Biochemist: The target is a DUF3876 domain-containing protein from Bacteroidia: MSDPLKCQQYFLLEDIRGKWVSCGGDRSRMPEVHIYRTGVYHHRIKFSYDPNTVFNCPLWHRWGVTFFYLYGRIQLKYDAERDVLILSDYGDYYRAED

The starting antibody Fv, numbered sequentially along each chain, is: VH: QVQLQESGPGLVKPSETLSLTCTVSGFSISDYDWHWVRQAPGKGLEWLGVILEDGVAEYNTPFTSRLTISVDTSKNQFSLKLSSVTAADTAVYYCARSNTRYLKHWGQGTLVTVSS VL: EIVLTQSPDFQSVTPKEKVTITCRASQSIYRNLHWYQQKPDQSPKLLIKHASILKSGIPSRFSGSGSGTDFTLTINSLEAEDAATYYCQQGRNYLWTFGQGTKLEIK

Predicted complex (target, then binder):
């Protein structure tokens, strides 16, 4: 029967790793996001408003919820059908094209 | 713009080590995943492995004992070493960059022939 | 390992006709299926990402559909320049795989 990772939250942290931007690119309200690894089992989220205003936080995966803390708790959801990352209080993010 | 260029010997003797380097320009090699893909003449694409943004490499199962992928950030390069080669390793070798899902940026490919 | 099986392996087609290529995954990959075109002596070129999203600059005659295990690439009105080999690819998690390829030739 079930894979424990399948039961946790509908997506793996590896599913959301990468660079994400808002629709329209308004960094003043929705900073650029980079979800990345710093080790085999450690993911972090980097918020970049501009080169001098950057926040870098640990990303937590507990109780079936993916979240981090930046002036409060921010929850992440992922729409795998559209490949859209959804941050509470910020909105929809799209994977950066490169 | 991102540009990738493979370099290395075009001819390698059987049982020796195939060594290739991919030089990246236009971007820093940090913060991205870098792949090697090969294609034997007349055959399909074969994924060899990736070096992730944190320096950890992952290899396709048949290659785990022979393949090493490494990165040199000071030279903005990543490399492939494939040991104990045979004629079956004759292929065009491509380097590529991913956004964790797909390969938008590819090198031009370099043919490596394994022959006495 | 997730095996991608394409069909057909080869197809000879007439210009202006509709062409359908399929890719079947050995287990669900959601919409994490991407399509590439490779012309002779060239590097592969990304056509479609996430099953159905055309990469910028790709002609609208190309389309993709599917989710889970069954995926389709469609060329609605084939042009001579579409003669190429087409590959599907998945890369969820760390182990990436390509389908075996589908070669299209012009009659």
């Amino acid at each position: 029967m079930s894979d424990p990772l399948k039961c946790q939250q509908y997506f793996l942290l590896e599913d959301i790793r990468g660079k994400w931007v808002s629709c329209g690119g308004d960094r003043s309200r929705m900073p650029e996001v980079h979800i990345y690894r710093t080790g085999v089992y450690h993911h972090r989220i980097k918020f970049s408003y501009d080169p001098n205003t950057v926040f870098n936080c640990p990303l937590w995966h507990r109780w079936g919820v993916t979240f981090f803390y930046l002036y409060g708790r921010i929850q992440l959801k992922y729409d795998a059908e559209r490949d859209v990352l959804i941050l509470s209080d910020y909105g929809d993010y799209y994977r950066a094209e490169d | 713009q991102v540009q990738l260029q493979e370099s290395g010997p075009g001819l390698v003797k059987p049982s020796e080590t195939l060594s290739l380097t991919c030089t990246v320009s236009g971007f820093s090699i940090s913060d991205y995943d870098w792949h090697w893909v090969r294609q034997a003449p007349g055959k399909g694409l074969e994924w060899l492995g990736v070096i992730l943004e944190d320096g950890v490499a992952e290899y396709n199962t048949p290659f785990t004992s022979r393949l090493t992928i490494s990165v040199d950030t000071s030279k903005n390069q990543f490399s492939l070493k494939l040991s104990s080669v045979t004629a079956a390793d004759t292929a065009v070798y491509y380097c590529a960059r991913s956004n964790t899902r797909y390969l938008k940026h590819w090198g031009q490919g370099t043919l490596v022939t394994v022959s006495s | 390992e997730i095996v991608l099986t394409q069909s057909p392996d080869f197809q000879s087609v007439t210009p202006k006709e509709k062409v359908t290529i399929t890719c079947r995954a050995s287990q669900s990959i959601y919409r994490n299926l991407h399509w590439y075109q490779q012309k002779p002596d060239q590097s592969p070129k990304l056509l479609i990402k996430h099953a159905s999203i055309l990469k910028s600059g790709i002609p609208s005659r190309f389309s993709g559909s599917g989710s889970g295990t069954d995926f389709t690439l469609t060329i609605n009105s084939l042009e001579a320049e579409d003669a190429a080999t087409y590959y599907c690819q998945q890369g969820r998690n760390y182990l990436w795989t390509f389908g075996q390829g589908t070669k299209l030739e012009i009659k």

Structural biologist: However plausible, the structures and binding effects here are all predictions, not measurements.

Biochemist: What does heavy p.Leu52Asp do in CDR-H2?

Structural biologist: It is predicted to be very damaging. The leucine rests against target Arg37, and with aspartate no reliable pose emerges. An acid beside arginine sounds attractive, but this spot may need nonpolar bulk, especially with heavy Glu53 and Asp54 already supplying negative charge.

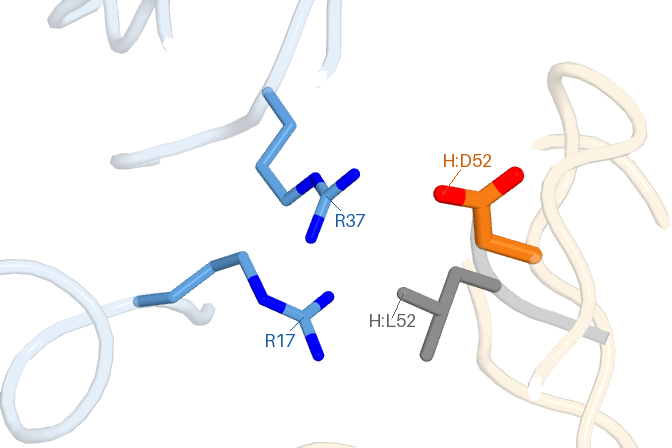
Heavy p.Leu52Asp overlaid on the earlier pose, with the old side chain gray, the new one orange, and target Arg17 and Arg37 blue. Each close-up shows one of several predicted models, with close polar atoms joined by dashes; some don't hold up in repeat predictions, and the text doesn't count them.

Biochemist: And heavy p.Asn99His, in CDR-H3?

Structural biologist: This is predicted to improve binding, and the design becomes the baseline. Asparagine only grazes target Arg95, Ala96 and Asp98, whereas histidine settles against target Gly18. Glycine leaves room for a flat ring to approach the backbone, which may explain the gain, though neighboring hydrogen bonds also rearrange.

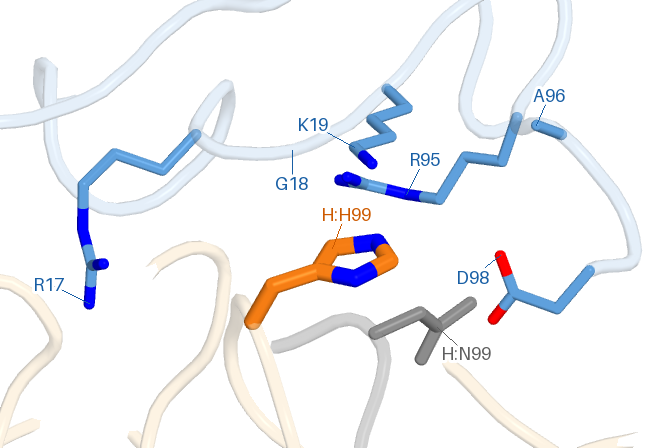
Heavy p.Asn99His with target Arg17, Gly18, Lys19, Arg95, Ala96 and Asp98.

Biochemist: How does heavy p.Tyr32Glu fare in CDR-H1?

Structural biologist: It is predicted to weaken binding sharply. Tyrosine hydrogen-bonds to target Asp98, while glutamate finds no lasting partner and the pose shifts. Replacing a hydrogen-bond donor with an acid probably turns attraction into repulsion.

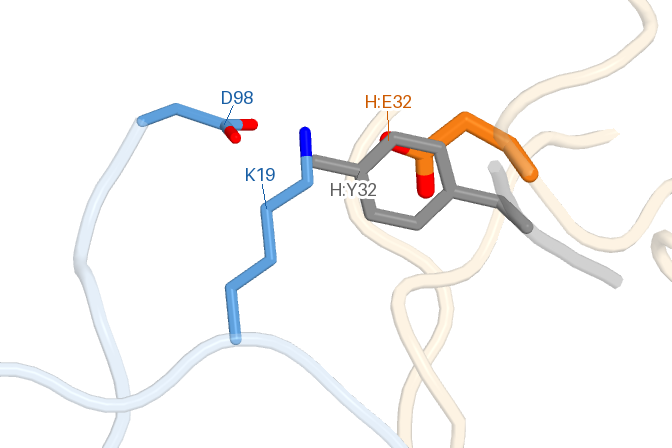
Heavy p.Tyr32Glu with target Lys19 and Asp98.

Biochemist: What about heavy p.Asp31Gly, next door?

Structural biologist: That is predicted to impair binding severely. Aspartate lies against target Lys19 and His34 and forms a salt bridge with the lysine. Glycine keeps none of this and the antibody repositions, suggesting that the side chain anchors the loop.

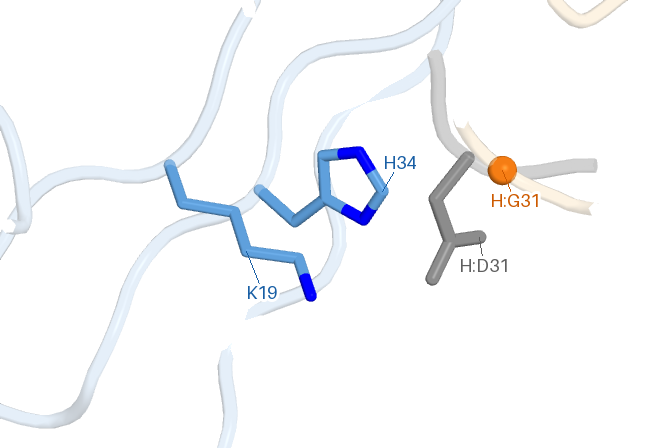
Heavy p.Asp31Gly with target Lys19 and His34.

Biochemist: What happens with heavy p.Arg101Lys in CDR-H3?

Structural biologist: It is predicted to weaken binding. Both side chains touch target Glu14 and pair with target Asp15, so the local contacts don't explain it. Farther away, light Lys49 loses its salt bridge to target Asp83, which might contribute.

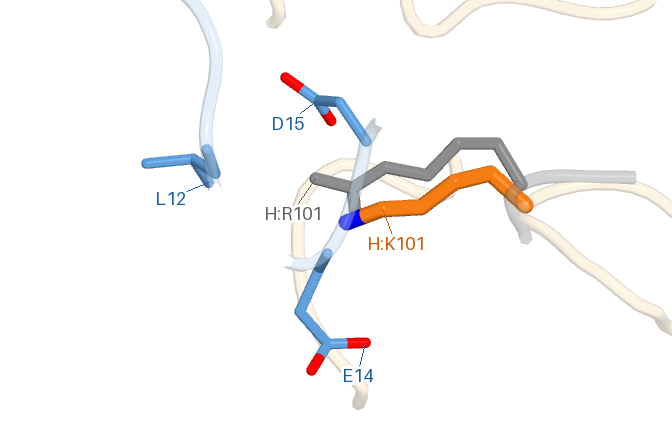
Heavy p.Arg101Lys with target Leu12, Glu14 and Asp15.

Biochemist: And heavy p.Arg97Ile, at the start of that loop?

Structural biologist: The edit is predicted to be highly damaging. Arginine makes a salt bridge with target Asp98, and the isoleucine design cannot be placed with confidence. A branched, nonpolar side chain may suit neither this acidic neighborhood nor the loop's shape.

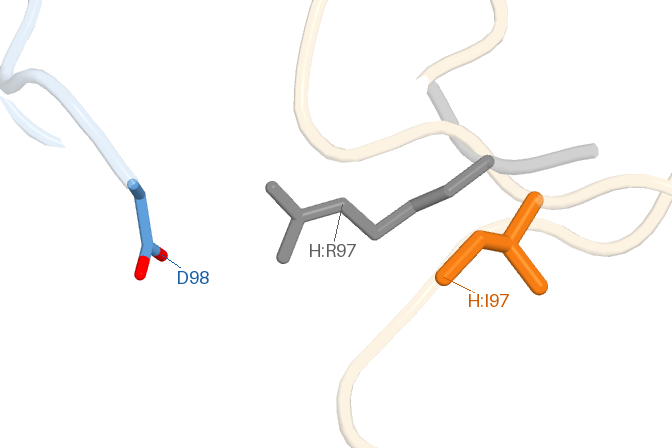
Heavy p.Arg97Ile with target Asp98.

Biochemist: Back in CDR-H2, what does heavy p.Asp54Ile do?

Structural biologist: It is predicted to weaken binding greatly. Aspartate sits against target Arg37 and Thr38, pairing with the arginine's charge and hydrogen-bonding to the backbone of target Gly39. Isoleucine can make neither polar interaction, which is probably why no convincing pose remains.

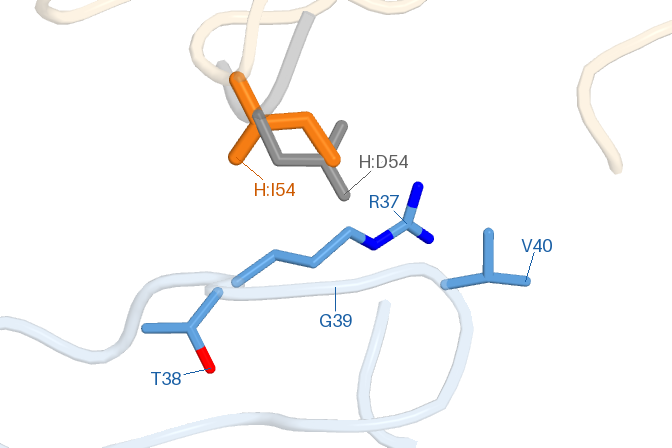
Heavy p.Asp54Ile with target Arg37, Thr38, Gly39 and Val40.

Biochemist: How about light p.Tyr94Asp in CDR-L3?

Structural biologist: It is predicted to be tolerated, without a gain, so the baseline keeps tyrosine. That residue touches and hydrogen-bonds to target Glu14, while aspartate makes no persistent contact. Apparently this interaction contributes little.

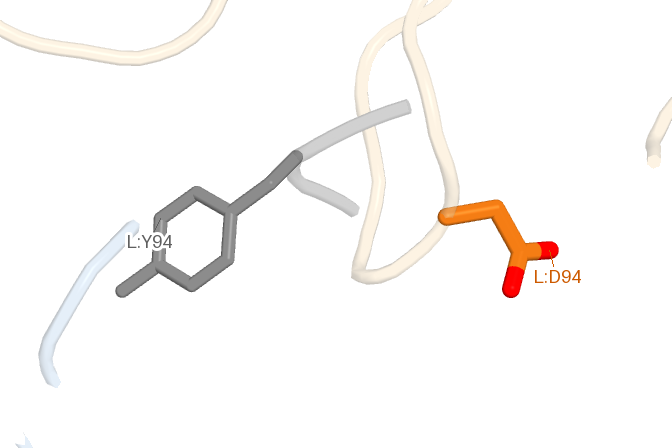
Light p.Tyr94Asp, with the earlier binder overlaid on the new pose.

Biochemist: What comes of combining heavy p.Lys104Arg in CDR-H3 with light p.Ile53Leu in CDR-L2?

Structural biologist: The pair is predicted to be advantageous, and both edits join the baseline. Heavy Lys104 forms a salt bridge with target Glu97 and a hydrogen bond to its backbone, yet arginine merely brushes target Glu97 and Asp98. Light Leu53 covers target Glu81, Arg82 and Asp83, just as isoleucine does. These contacts don't account for the gain, and neither edit can be credited alone.

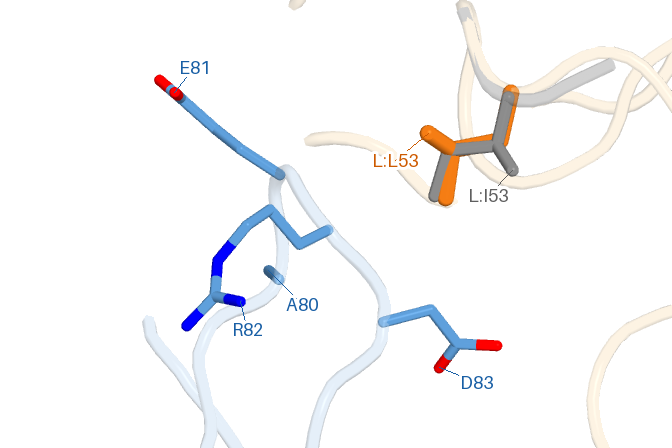
Light p.Ile53Leu with target Ala80, Glu81, Arg82 and Asp83.

Biochemist: And heavy p.Thr100Asn in CDR-H3?

Structural biologist: That is predicted to impair binding badly. Threonine hydrogen-bonds to both the side chain and backbone of target Glu14. Asparagine bonds to the backbones of target Glu14 and Asp15 and leans on target Arg95, while heavy His99 loses its contact with target Gly18. Threonine may hold the loop in a better-fitting shape.

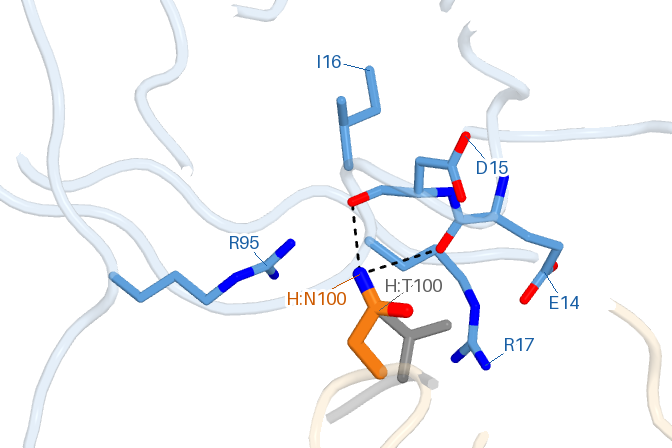
Heavy p.Thr100Asn with target Glu14, Asp15, Ile16, Arg17 and Arg95.

Biochemist: What does light p.Lys55Met do in CDR-L2?

Structural biologist: It is predicted to strengthen binding and is carried into the baseline. Lysine has no stable target partner, whereas methionine lies against target Glu97. A flexible, nonpolar side chain may cover glutamate's carbon atoms without the cost of burying another charge. Light Tyr30 also gains contact with target Tyr10.

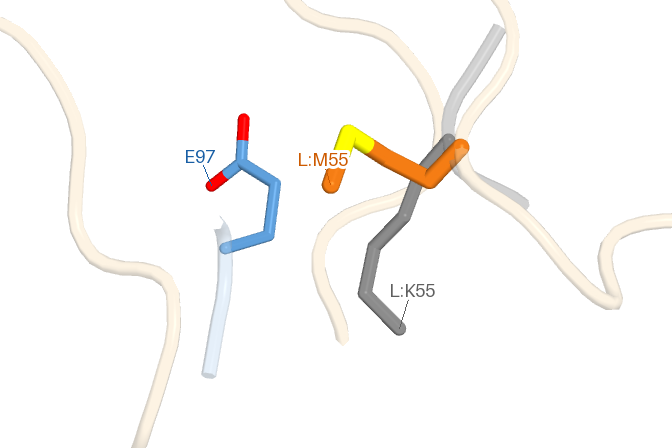
Light p.Lys55Met with target Glu97.

Biochemist: How does heavy p.Arg101Lys fare on this baseline?

Structural biologist: Again it is predicted to be damaging. Lysine keeps the salt bridge to target Asp15 but no longer touches target Glu14, which also loses a hydrogen bond from heavy Thr100. Both lysine designs suggest that charge alone cannot replace arginine's broad guanidinium group.

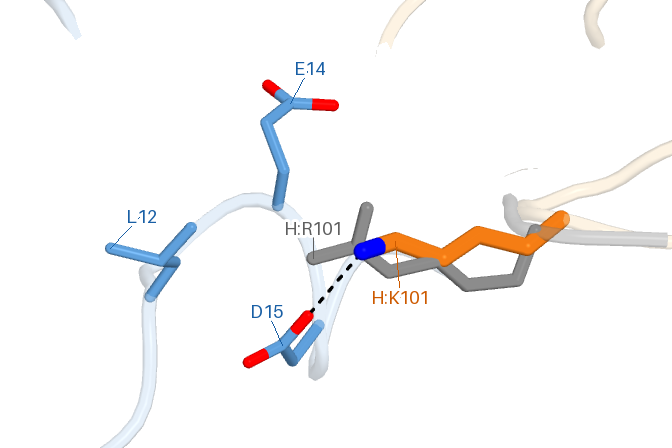
Heavy p.Arg101Lys with target Leu12, Glu14 and Asp15.

Biochemist: What about light p.Lys49Ser, in the framework?

Structural biologist: It is predicted to weaken binding drastically. Despite lying near the like-charged target Arg95, lysine bridges target Asp83 and Glu97. Serine holds neither, and the pose moves. This framework position seems to need length and positive charge.

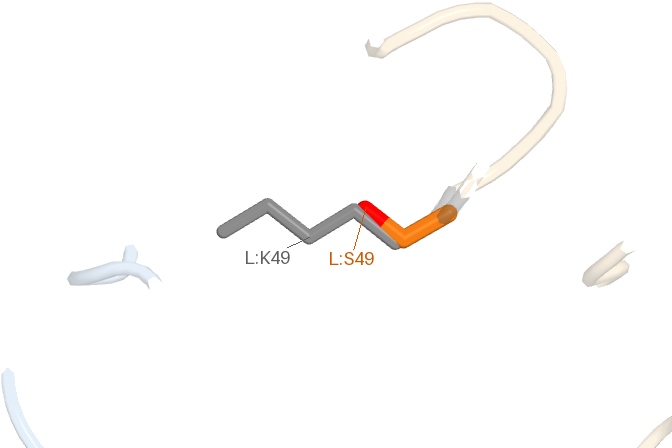
Light p.Lys49Ser, with the earlier binder overlaid on the new pose.

Biochemist: And heavy p.Glu53Ser in CDR-H2?

Structural biologist: This is predicted to be severely damaging. Glutamate pairs with target Arg17, rests on target Tyr36 and Arg37, and hydrogen-bonds to the latter's backbone. Serine yields no dependable pose, presumably because it lacks both the reach and the charge.

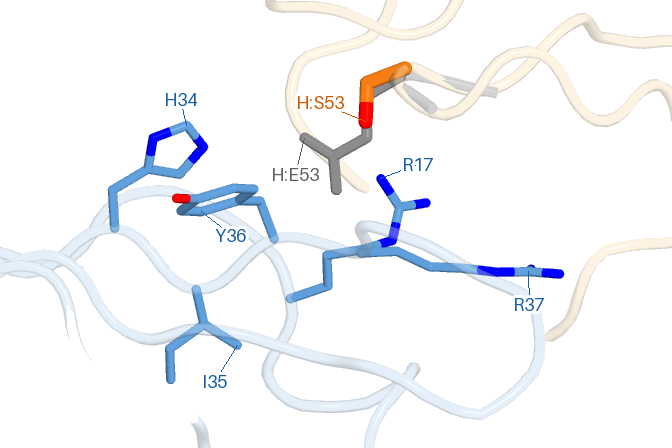
Heavy p.Glu53Ser with target Arg17, His34, Ile35, Tyr36 and Arg37.

Biochemist: What happens with heavy p.Arg97His?

Structural biologist: It is predicted to leave binding about the same, and the baseline retains arginine. Here arginine only hydrogen-bonds to the backbone of target Asp98. Histidine makes no regular contact, but heavy Arg104 picks up a salt bridge to that aspartate and may compensate. The isoleucine edit comes from a different baseline, so the contrast could reflect context as well as chemistry.

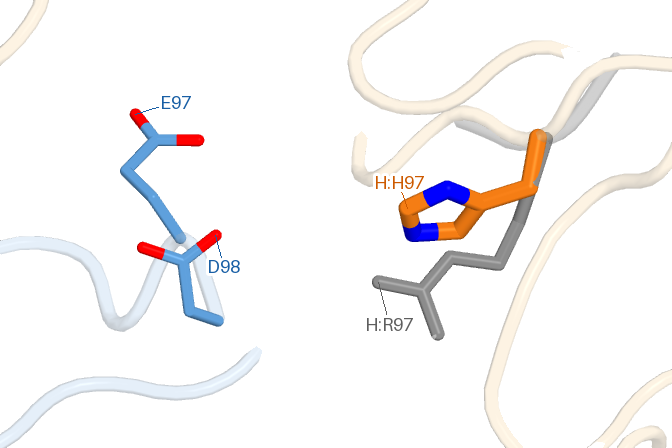
Heavy p.Arg97His with target Glu97 and Asp98.

Biochemist: How about heavy p.Leu52Phe together with heavy p.Arg101Ser?

Structural biologist: Together they are predicted to impair binding. Phenylalanine meets target Arg37 as leucine does, while serine gives up arginine's contacts with target Glu14 and Asp15, although light Arg92 now pairs with that aspartate. The lost contacts may matter, but this design cannot separate the two edits.

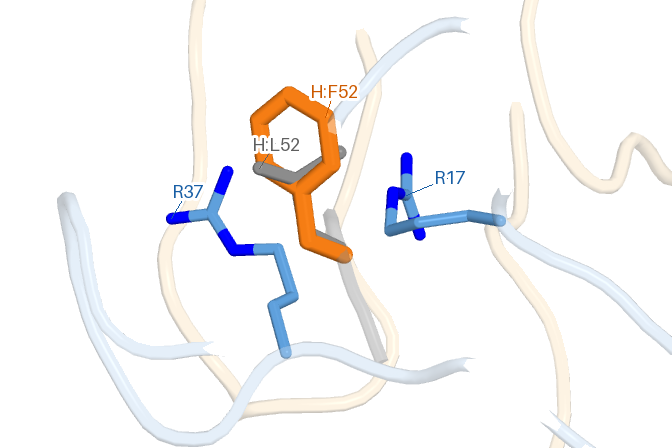
Heavy p.Leu52Phe with target Arg17 and Arg37.

Biochemist: And heavy p.Arg101Leu alone?

Structural biologist: It is predicted to weaken binding. Leucine still touches target Asp15 but loses the salt bridge and the contact with target Glu14. Since lysine also falls short, the position probably benefits from arginine's shape and charge together.

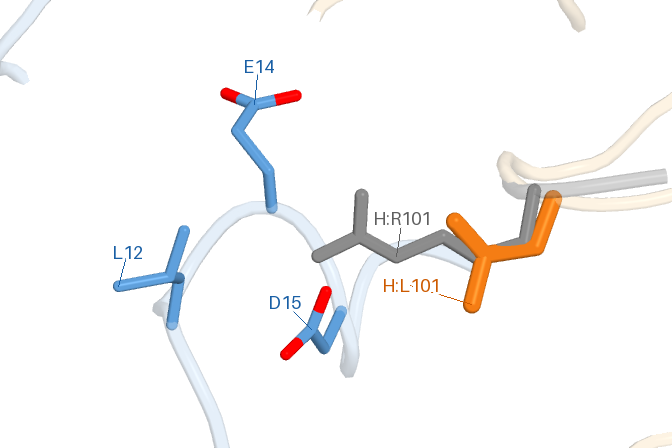
Heavy p.Arg101Leu with target Leu12, Glu14 and Asp15.

Biochemist: Which design comes out best overall?

Structural biologist: The one carrying heavy p.Asn99His and p.Lys104Arg with light p.Ile53Leu and p.Lys55Met. It is predicted to bind far better than the starting design, with a confidently modelled interface. Its sequence is: VH: QVQLQESGPGLVKPSETLSLTCTVSGFSISDYDWHWVRQAPGKGLEWLGVILEDGVAEYNTPFTSRLTISVDTSKNQFSLKLSSVTAADTAVYYCARSHTRYLRHWGQGTLVTVSS VL: EIVLTQSPDFQSVTPKEKVTITCRASQSIYRNLHWYQQKPDQSPKLLIKHASLLMSGIPSRFSGSGSGTDFTLTINSLEAEDAATYYCQQGRNYLWTFGQGTKLEIK

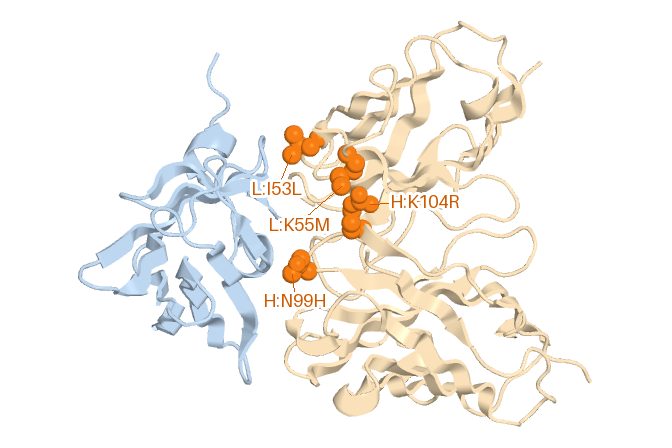
The final complex, with the target pale blue, the binder pale orange and the side chains that differ from the start as orange spheres.

Biochemist: So what does this target want from a binder?

Structural biologist: The predictions favor acids facing its basic residues: heavy Asp31 at target Lys19, heavy Glu53 at target Arg17, and heavy Asp54 at target Arg37, with nonpolar heavy Leu52 alongside. Its acidic residues call for positive charges and hydrogen-bond donors: heavy Arg101 at target Asp15, light Lys49 between target Asp83 and Glu97, and heavy Thr100 at target Glu14.

They also favor close packing, with heavy His99 on target Gly18 and light Met55 on target Glu97. Heavy Arg104 and light Leu53 are supported only as a pair. Light position 94 tolerates aspartate, and heavy position 97 tolerates histidine in the final setting.

The predictions argue against adding acids at heavy positions 32 and 52, putting isoleucine at heavy position 97, or trading the charged anchors for small or nonpolar residues. Even conservative swaps, such as asparagine for heavy Thr100 or lysine for heavy Arg101, are predicted to weaken binding.